A tryptophan sits on one of the strands of the target, a MORN repeat-containing protein from a Gemmatimonadota bacterium, in a site where aromatic side chains mingle with glutamates. The binder facing it is a nanobody. All structures and binding outcomes described here are computed predictions, and none comes from an assay.

Target sequence: MLQELLAKWRSRNDGPYEDYHDNGELWMKGSYSDGKEDGPFESFFKNGQPEWVCSFAKGELNGPFESYHEDGQLESKGSYSHGKKCGEWTEGTETVRYPSCPPARD

Starting nanobody: QVQLQESGGGLVQAGGSLRLSCAASGSISRFYIVGWYRQAPGKQRELVAHSFMFGRTEYADSVKGRFTISRDNAKNTVYLQMNSLKPEDTAVYYCNAREGFNPSRGNQYWGQGTQVTVSS

Predicted starting complex, target first:
């Protein structure tokens, strides 16, 4: 009963998500499934330039990540798995190595 | 359910420093926003600082240049370094963490608070 009602509530709120800066420009967009972040998410600086792009699976960071400075130059790039950085990352001018990414599973 | 527990408050003279810690019972890497709020007697709770998931920070004007928020995801801990403290910084300081970017789709958690008292 309660779990069934919660599932209906979460399903009602699923789908595309957008939010905006105080100046009205797009701040963030993505989507929700089962009440959790799912698929690509992107954010933007007030000037419209991309701030970061990432991917979620069932509410956890999972997949490619990139972030940028306000002038469009790459700030960091790498991958997440189960909410944690994995594999090789570019962080500024440095290469940083985290534990290997787990193999994808379908 | 994540629990947040603040520590590091206390009595300090004006001009002094304190470092507050907020230990989480679970991973904070999934929280898009963690932060510190404060409430002085008879006043509304006000934002002190936010730390966003990918490194951006925000501060109340009254604390800019004096306070620094940081997070250590490996230790599941959020910090507030408070320098150049003033009597008007006297308050109960609360740790806050929010799942997701839309509060209606995720949980928000609060600590019990830690008292900071700055004597003149």
């Amino acid at each position: 009963m309660l779990q069934e009602l919660l599932a209906k509530w979460r399903s009602r709120n699923d789908g595309p998500y957008e939010d905006y800066h105080d100046n009205g420009e797009l701040w963030m967009k993505g989507s929700y499934s089962d009440g959790k972040e799912d698929g690509p998410f992107e954010s933007f600086f007030k000037n419209g330039q991309p701030e970061w792009v990432c991917s979620f699976a069932k509410g956890e960071l999972n997949g490619p990540f990139e972030s940028y400075h306000e002038d469009g130059q790459l700030e960091s790039k790498g991958s997440y798995s189960h909410g944690k950085k994995c594999g090789e990352w570019t962080e500024g001018t440095e290469t940083v190595r985290y534990p290997s990414c787990p193999p994808a599973r379908d | 359910q994540v629990q947040l527990q603040e520590s590091g408050g206390g009595l300090v003279q004006a001009g002094g420093s304190l470092r507050l810690s907020c230990a989480a019972s679970g991973s904070i890497s999934r929280f898009y926003i963690v932060g510190w709020y404060r409430q002085a007697p008879g006043k509304q709770r006000e934002l002190v600082a936010h730390s966003f998931m990918f490194g951006r920070t925000e501060y109340a004007d009254s604390v800019k240049g004096r306070f620094t928020i940081s997070r250590d995801n490996a230790k599941n801990t959020v910090y507030l370094q408070m320098n150049s403290l003033k009597p008007e910084d006297t308050a109960v300081y609360y740790c806050n963490a929010r799942e997701g970017f839309n509060p209606s789709r995720g949980n928000q958690y609060w600590g019990q608070g830690t008292q900071v008292t700055v004597s003149s």

Residues are numbered sequentially along each chain, not by an antibody scheme. The tryptophan is target Trp52, and the starting binder meets it with Phe54 of CDR2 and Phe101 of CDR3. Each mutant is made from the best design so far and compared with it.

The first mutant carries G100N in CDR3, where binder Gly100 only grazes target Tyr32 and Glu37. It seems from the prediction that this swap is unfavorable to binding. The model cannot place the mutant reliably, and the starting design stays. Glycine may be needed for its small size or for a backbone shape that other residues adopt less easily.

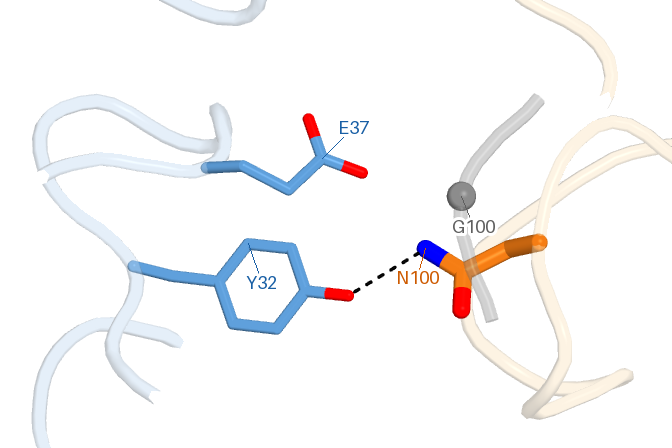
G100N beside target Tyr32 and Glu37, with the old side chain gray, the new one orange and target residues blue. Dashes in these pictures mark polar contacts in a single prediction; the text follows the consensus of the predictions, so the two can differ.

R105D reverses the charge of a CDR3 arginine that hydrogen-bonds to the backbone of target Asn13 and rests on target Tyr32. Under this swap, the predicted affinity moves downward. No dependable structure emerges, but aspartate is plausibly too short and polar to lie against the tyrosine ring.

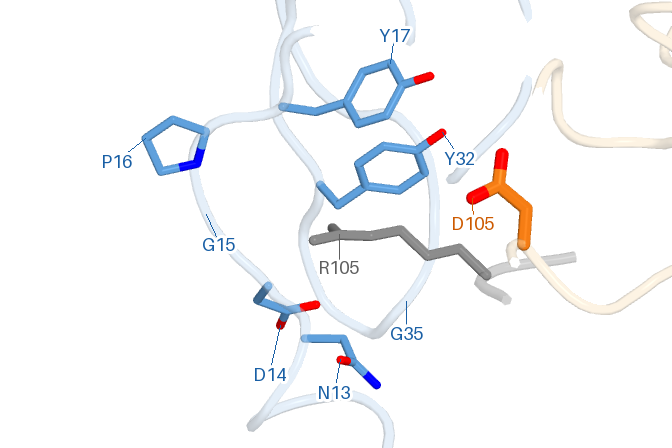
R105D, overlaid on the earlier design's pose, near target Asn13, Tyr17 and Tyr32.

F101Y and S104W come together in CDR3. Binder Phe101 nestles among target Tyr17, Met28, Phe41 and Trp52, while Ser104 has no lasting partner. The computed verdict on this mutant is an impaired binder. Its placement is uncertain, and either a hydroxyl in a nonpolar patch or a bulky indole in the loop could be responsible.

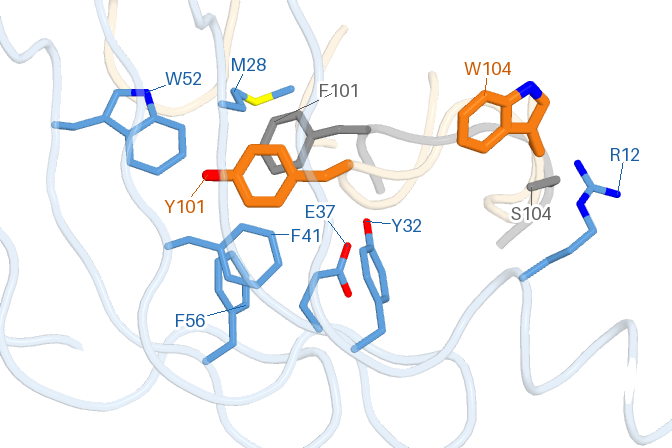
F101Y and S104W with target Arg12, Met28, Phe41 and Trp52.

The next mutant combines N102S with R105D. Binder Asn102 lies against target Tyr17, and Arg105 against target Asn13 and Tyr32. From what the model says, the pair likely diminishes binding. There is no trustworthy geometry to inspect, and since R105D is unfavorable alone, the serine's effect remains unknown.

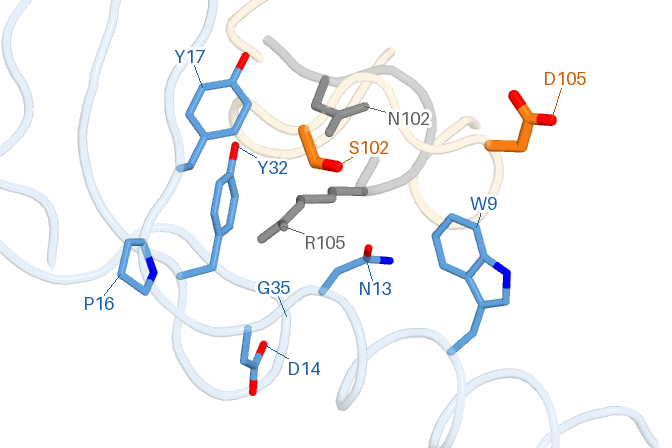
N102S and R105D near target Asn13, Tyr17 and Tyr32.

S104V puts a branched, nonpolar side chain in place of a binder serine that makes no steady contact. It seems that this swap, modelled in the best design so far, is unfavorable to binding. The mutant finds no definite position on the target, and contacts do not explain the loss. An effect on the shape of CDR3 is one possibility.

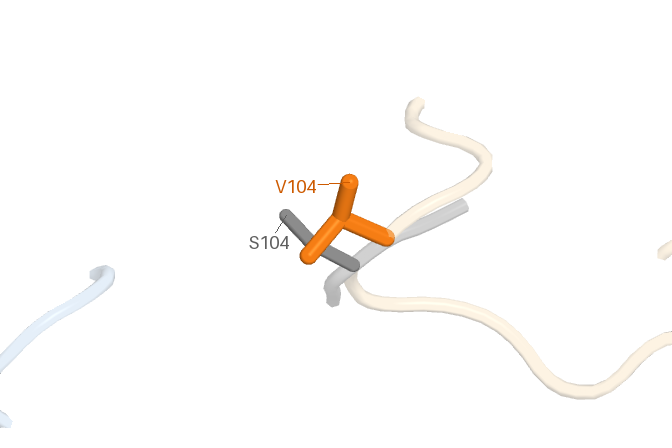
S104V, with no target residue close enough to be drawn.

R56D replaces the CDR2 arginine that forms a salt bridge with target Glu51. Under this swap, the computed affinity moves downward. The bound arrangement is unresolved, but a short acid at this position probably gives up the arginine's reach and faces repulsion from the glutamate.

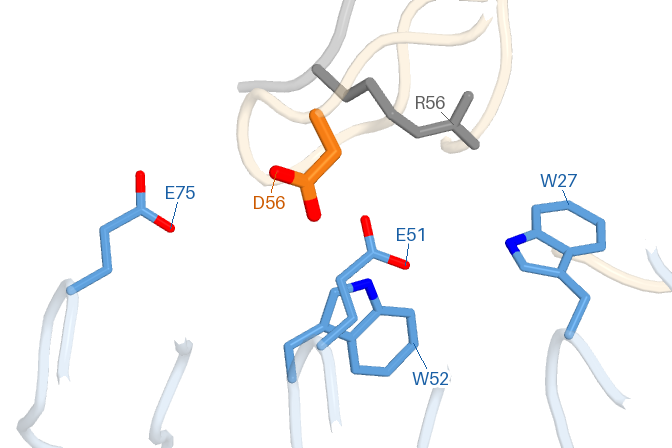
R56D with target Trp27, Glu51, Trp52 and Glu75.

F54I alters the binder ring that sits in a pocket of target Trp52, Cys54, Leu61, Phe65 and Tyr80. The predicted verdict is an impaired binder. No convincing complex results. Isoleucine is still hydrophobic, so the pocket may depend on the breadth and flatness of a ring.

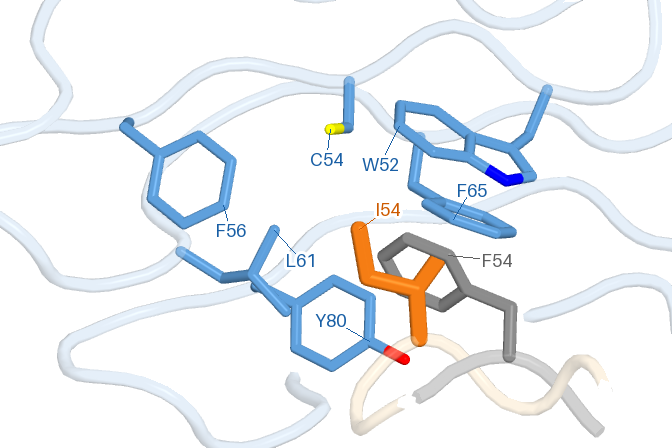
F54I among target Trp52, Cys54, Leu61, Phe65 and Tyr80.

Y32F removes the hydroxyl from the binder's own Tyr32, a CDR1 residue lying on target Glu37 and Phe56, while R105D replaces the arginine at target Asn13 and Tyr32. By the model's account, these swaps likely diminish binding. The mutant cannot be placed with confidence, and R105D could explain the result without any role for the hydroxyl.

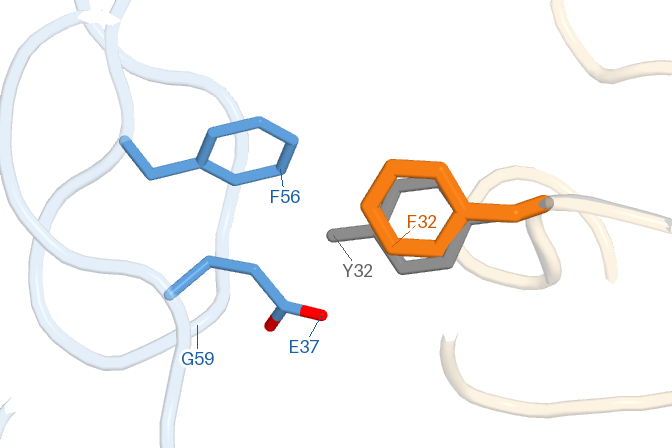
Y32F, overlaid on the earlier design's pose, beside target Glu37, Phe56 and Gly59.

Y32L trades the same binder tyrosine, against target Glu37 and Phe56, for an aliphatic side chain. In the prediction, this swap seems unfavorable to binding. Its new contacts cannot be read reliably, though leucine is shorter and presumably has little to offer the glutamate.

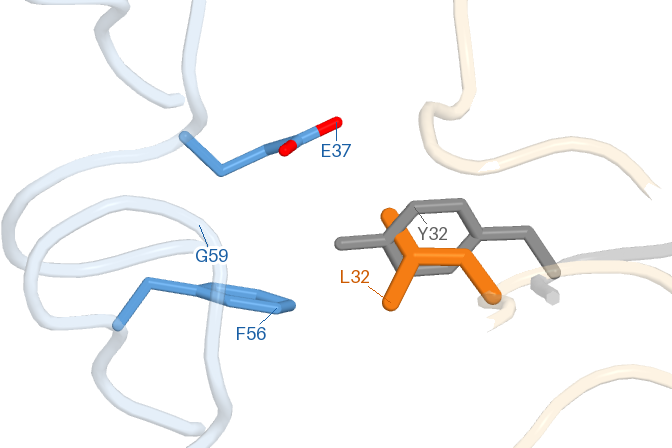
Y32L beside target Glu37, Phe56 and Gly59.

G100L and S104I add hydrophobic bulk to CDR3, where Gly100 brushes target Tyr32 and Glu37 and Ser104 touches nothing consistently. Under these swaps, the expected affinity falls. The model settles on no clear complex. Both positions have already resisted a single swap, so either could be the cause.

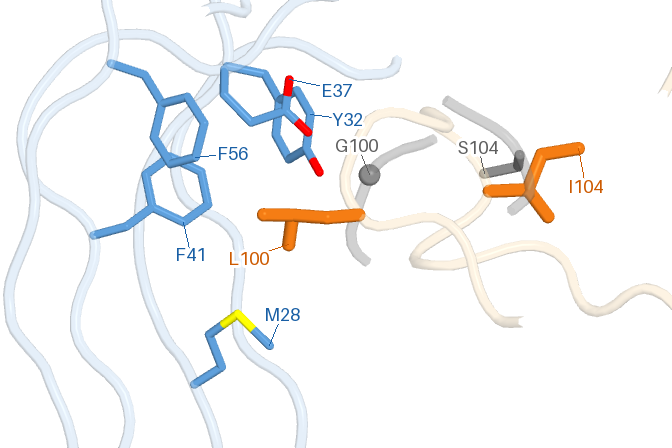
G100L and S104I with target Met28, Tyr32, Glu37, Phe41 and Phe56.

Y32R gives CDR1 a long, positively charged side chain where the tyrosine leans on target Glu37 and Phe56. The computed verdict is a greatly improved binder, and this mutant becomes the best design so far. Arg32 forms a salt bridge with target Glu37, still lies against Phe56 and hydrogen-bonds to the backbone of Gly59. Elsewhere, binder Phe101 loses its packing against target Tyr17. Arginine probably suits this spot because it preserves the aromatic contact while its guanidinium tip satisfies both an acid and a backbone carbonyl, which leucine cannot do.

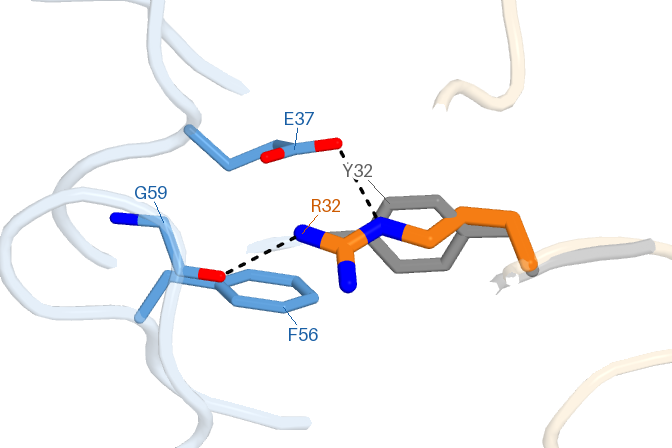
Y32R beside target Glu37, Phe56 and Gly59.

With Arg32 carried forward, R105D is tried again on the binder arginine that holds the backbone of target Asn13 and the side of target Tyr32. From what the model says, it likely diminishes binding. This time a structure is available, and Asp105 has left both partners and merely skims target Trp9. That supports the inference that aspartate cannot maintain this edge of the interface.

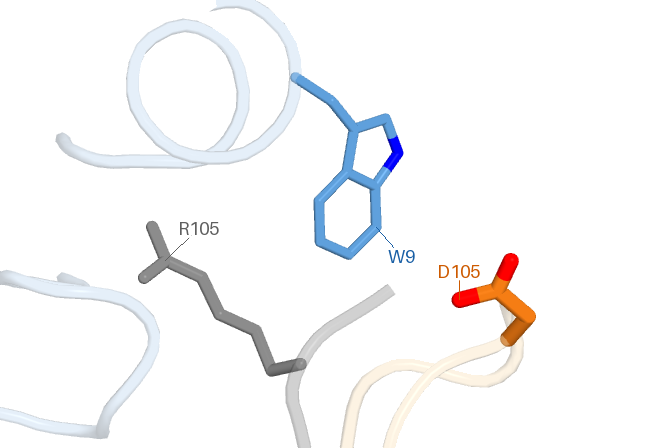
R105D near target Trp9, with the earlier binder overlaid on the mutant's pose.

F52D places a small acid in CDR2, where binder Phe52 rests on target Trp27. It seems from the calculation that this swap is favorable to binding, and it is kept. Asp52 accepts a hydrogen bond from target Trp52, despite lying near the like charge of target Glu51. Binder Ile33 and His50 take over the contact with Trp27, and binder Arg56 gives up its salt bridge to Glu51 while gaining a hydrogen bond to target Ser67. The bond to the indole and the repacking around it apparently outweigh the repulsion.

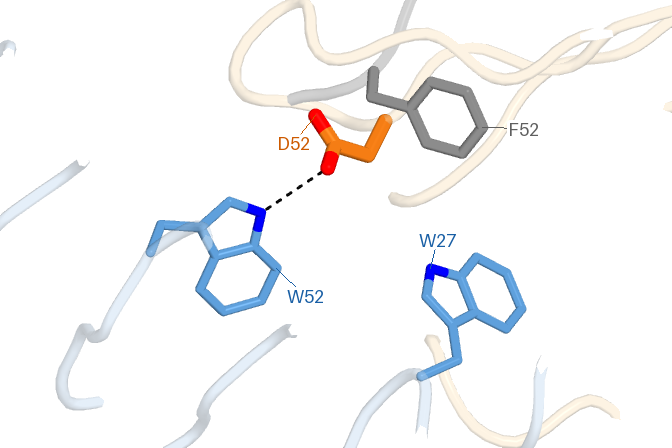
F52D with target Trp27 and Trp52.

F54Y adds a hydroxyl to the binder ring in the pocket lined by target Leu61, Phe65 and Tyr80, and G100F puts a ring on the glycine that skirts target Tyr32 and Glu37. Under this pair, the predicted affinity drops steeply. No reliable pose is found. Crowding at either position is plausible, and the two effects cannot be separated.

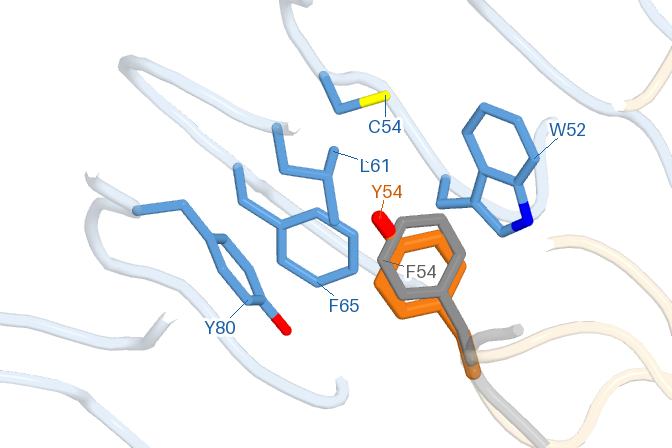
F54Y among target Trp52, Cys54, Leu61, Phe65 and Tyr80.

R56K and P103K introduce two lysines. Binder Arg56 now lies along target Glu51, hydrogen-bonds to Ser67 and the Tyr68 backbone, and pairs with Glu75; binder Pro103 scarcely reaches target Tyr17. The modelled verdict is a roughly equivalent binder, and neither swap is kept. Lys56 retains the arginine's contacts except the bond to Ser67, Lys103 forms a salt bridge with target Asp19, and binder Phe101 regains its packing against Tyr17. Small gains and losses may cancel, or the added ion pair may be worth little.

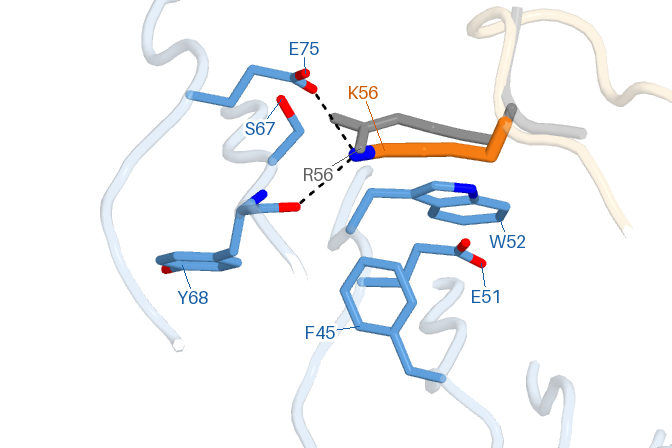
R56K with target Glu51, Ser67, Tyr68 and Glu75.

R32K and F54L preserve charge and hydrophobicity, respectively. Binder Arg32 engages target Glu37, Phe56 and Gly59, and binder Phe54 fills its pocket beside target Trp52. According to the model, the pair likely diminishes binding greatly. Lys32 keeps the arginine's partners, whereas Leu54 touches target Trp52 and Phe65 but loses Cys54, Leu61 and Tyr80. New contacts from binder Met53 to target Phe56 and from binder Arg56 to target Glu51 do not compensate. The underfilled pocket is the likelier cause, although neither swap is tested alone.

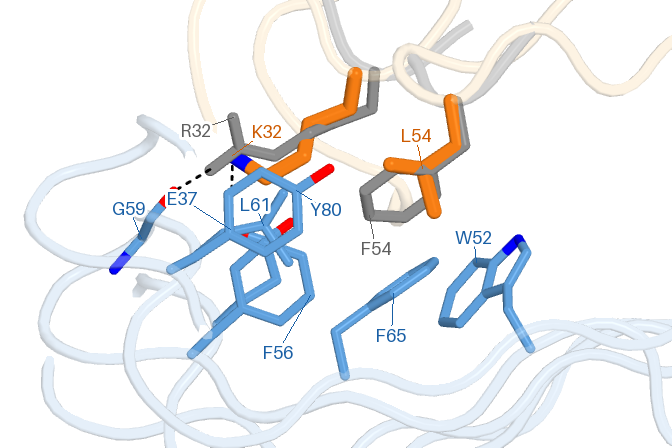
F54L and R32K with target Glu37, Trp52, Phe56, Leu61, Phe65 and Tyr80.

D52R and R105D reverse two charges. Binder Asp52 bonds to target Trp52 close to Glu51, and binder Arg105 now rests against target Asn13 and Tyr32. Placed in the best design so far, these swaps seem unfavorable to predicted binding. Arg52 lies on target Trp27 and forms a salt bridge with Glu51, as does binder Arg56, while binder Met53 reaches target Phe56. However, binder Ile33 and His50 leave Trp27, Arg56 loses target Ser67, and Asp105 makes only glancing contacts. The added salt bridges evidently fall short of the losses, though R105D prevents a separate judgment of Arg52.

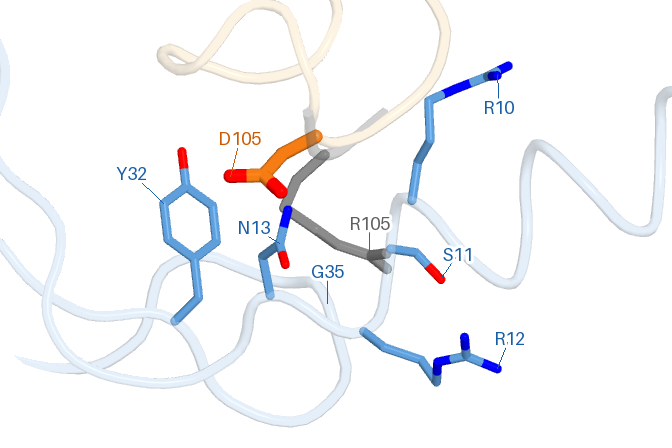
R105D near target Arg10, Asn13, Tyr32 and Gly35.

F101Y now comes alone. Binder Phe101 packs among target Met28, Glu37, Phe41, Trp52 and Phe56, and its backbone hydrogen-bonds to target Tyr17, Tyr32 and Glu37. Under this swap, the computed affinity moves downward. Tyr101 keeps all of these contacts and adds packing against Tyr17. Binder Arg56 and Arg98 gain salt bridges to target Glu51 and Asp19, respectively, and binder Asp52 is no longer close to Glu51. The contacts do not account for the loss; the cost of burying a hydroxyl might.

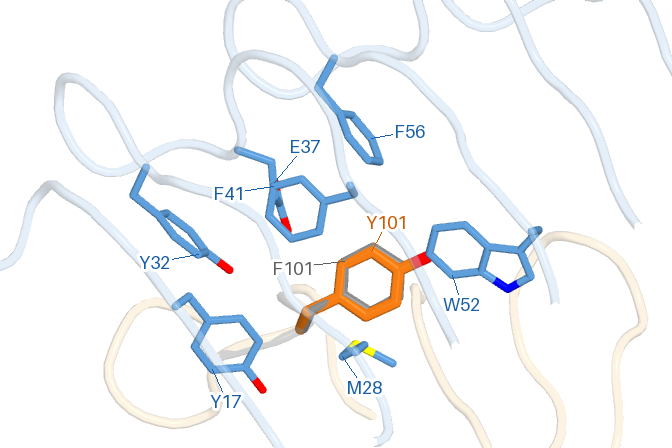
F101Y among target Tyr17, Met28, Phe41, Trp52 and Phe56.

R56Y and R105L replace two binder arginines with uncharged residues. Arg56 contacts target Glu51, Ser67, Tyr68 and Glu75, and Arg105 lies against target Asn13 and Tyr32. The predicted verdict is an improved binder, and both swaps are kept. Tyr56 packs against target Phe45, Glu51, Trp52 and Ser67, and hydrogen-bonds to Ser67, Glu75 and the Tyr68 backbone. Leu105 holds target Asn13 and Tyr32 and adds Gly35, while binder Glu58 comes to rest on target His21. Neither swap can be credited alone, but both positions appear to need reach and packing more than positive charge.

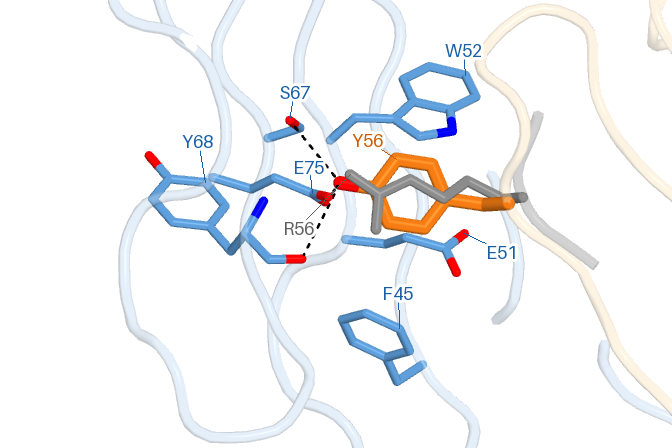
R56Y with target Phe45, Glu51, Trp52, Ser67, Tyr68 and Glu75.

This last mutant is the best design overall. It carries Y32R, F52D, R56Y and R105L, has a confidently modelled interface, and is predicted to bind far better than the starting nanobody.

Final nanobody: QVQLQESGGGLVQAGGSLRLSCAASGSISRFRIVGWYRQAPGKQRELVAHSDMFGYTEYADSVKGRFTISRDNAKNTVYLQMNSLKPEDTAVYYCNAREGFNPSLGNQYWGQGTQVTVSS

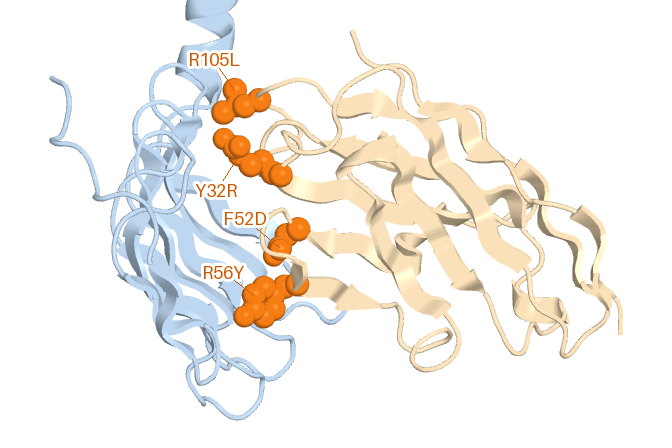
The whole final complex, with the target pale blue, the binder pale orange and the side chains that differ from the start as orange spheres.

For this target, the predictions favor a binder with two plain phenyl rings, Phe54 and Phe101, in the hydrophobic patches that adjoin target Trp52. Around that core they favor a long cation at binder position 32, where arginine joins target Glu37, Phe56 and the Gly59 backbone, and a small hydrogen-bond acceptor at binder position 52, with Ile33 and His50 covering target Trp27. Binder position 56 appears to want a long hydrogen-bonding side chain that reaches target Ser67 and Glu75, and position 105 one with enough hydrocarbon to lie on target Tyr32. Tyrosine and leucine, tested together, serve best.

The predictions disfavor aspartate at binder positions 56 and 105, leucine at 32, an aliphatic replacement for Phe54 and a hydroxyl on Phe101. They also favor leaving binder Gly100 and Ser104 small, although these hardly touch the target. An extra salt bridge is an unreliable guide at this site, and the modelled gains come where new polar bonds are made and the packing against the target's aromatic rings is largely preserved.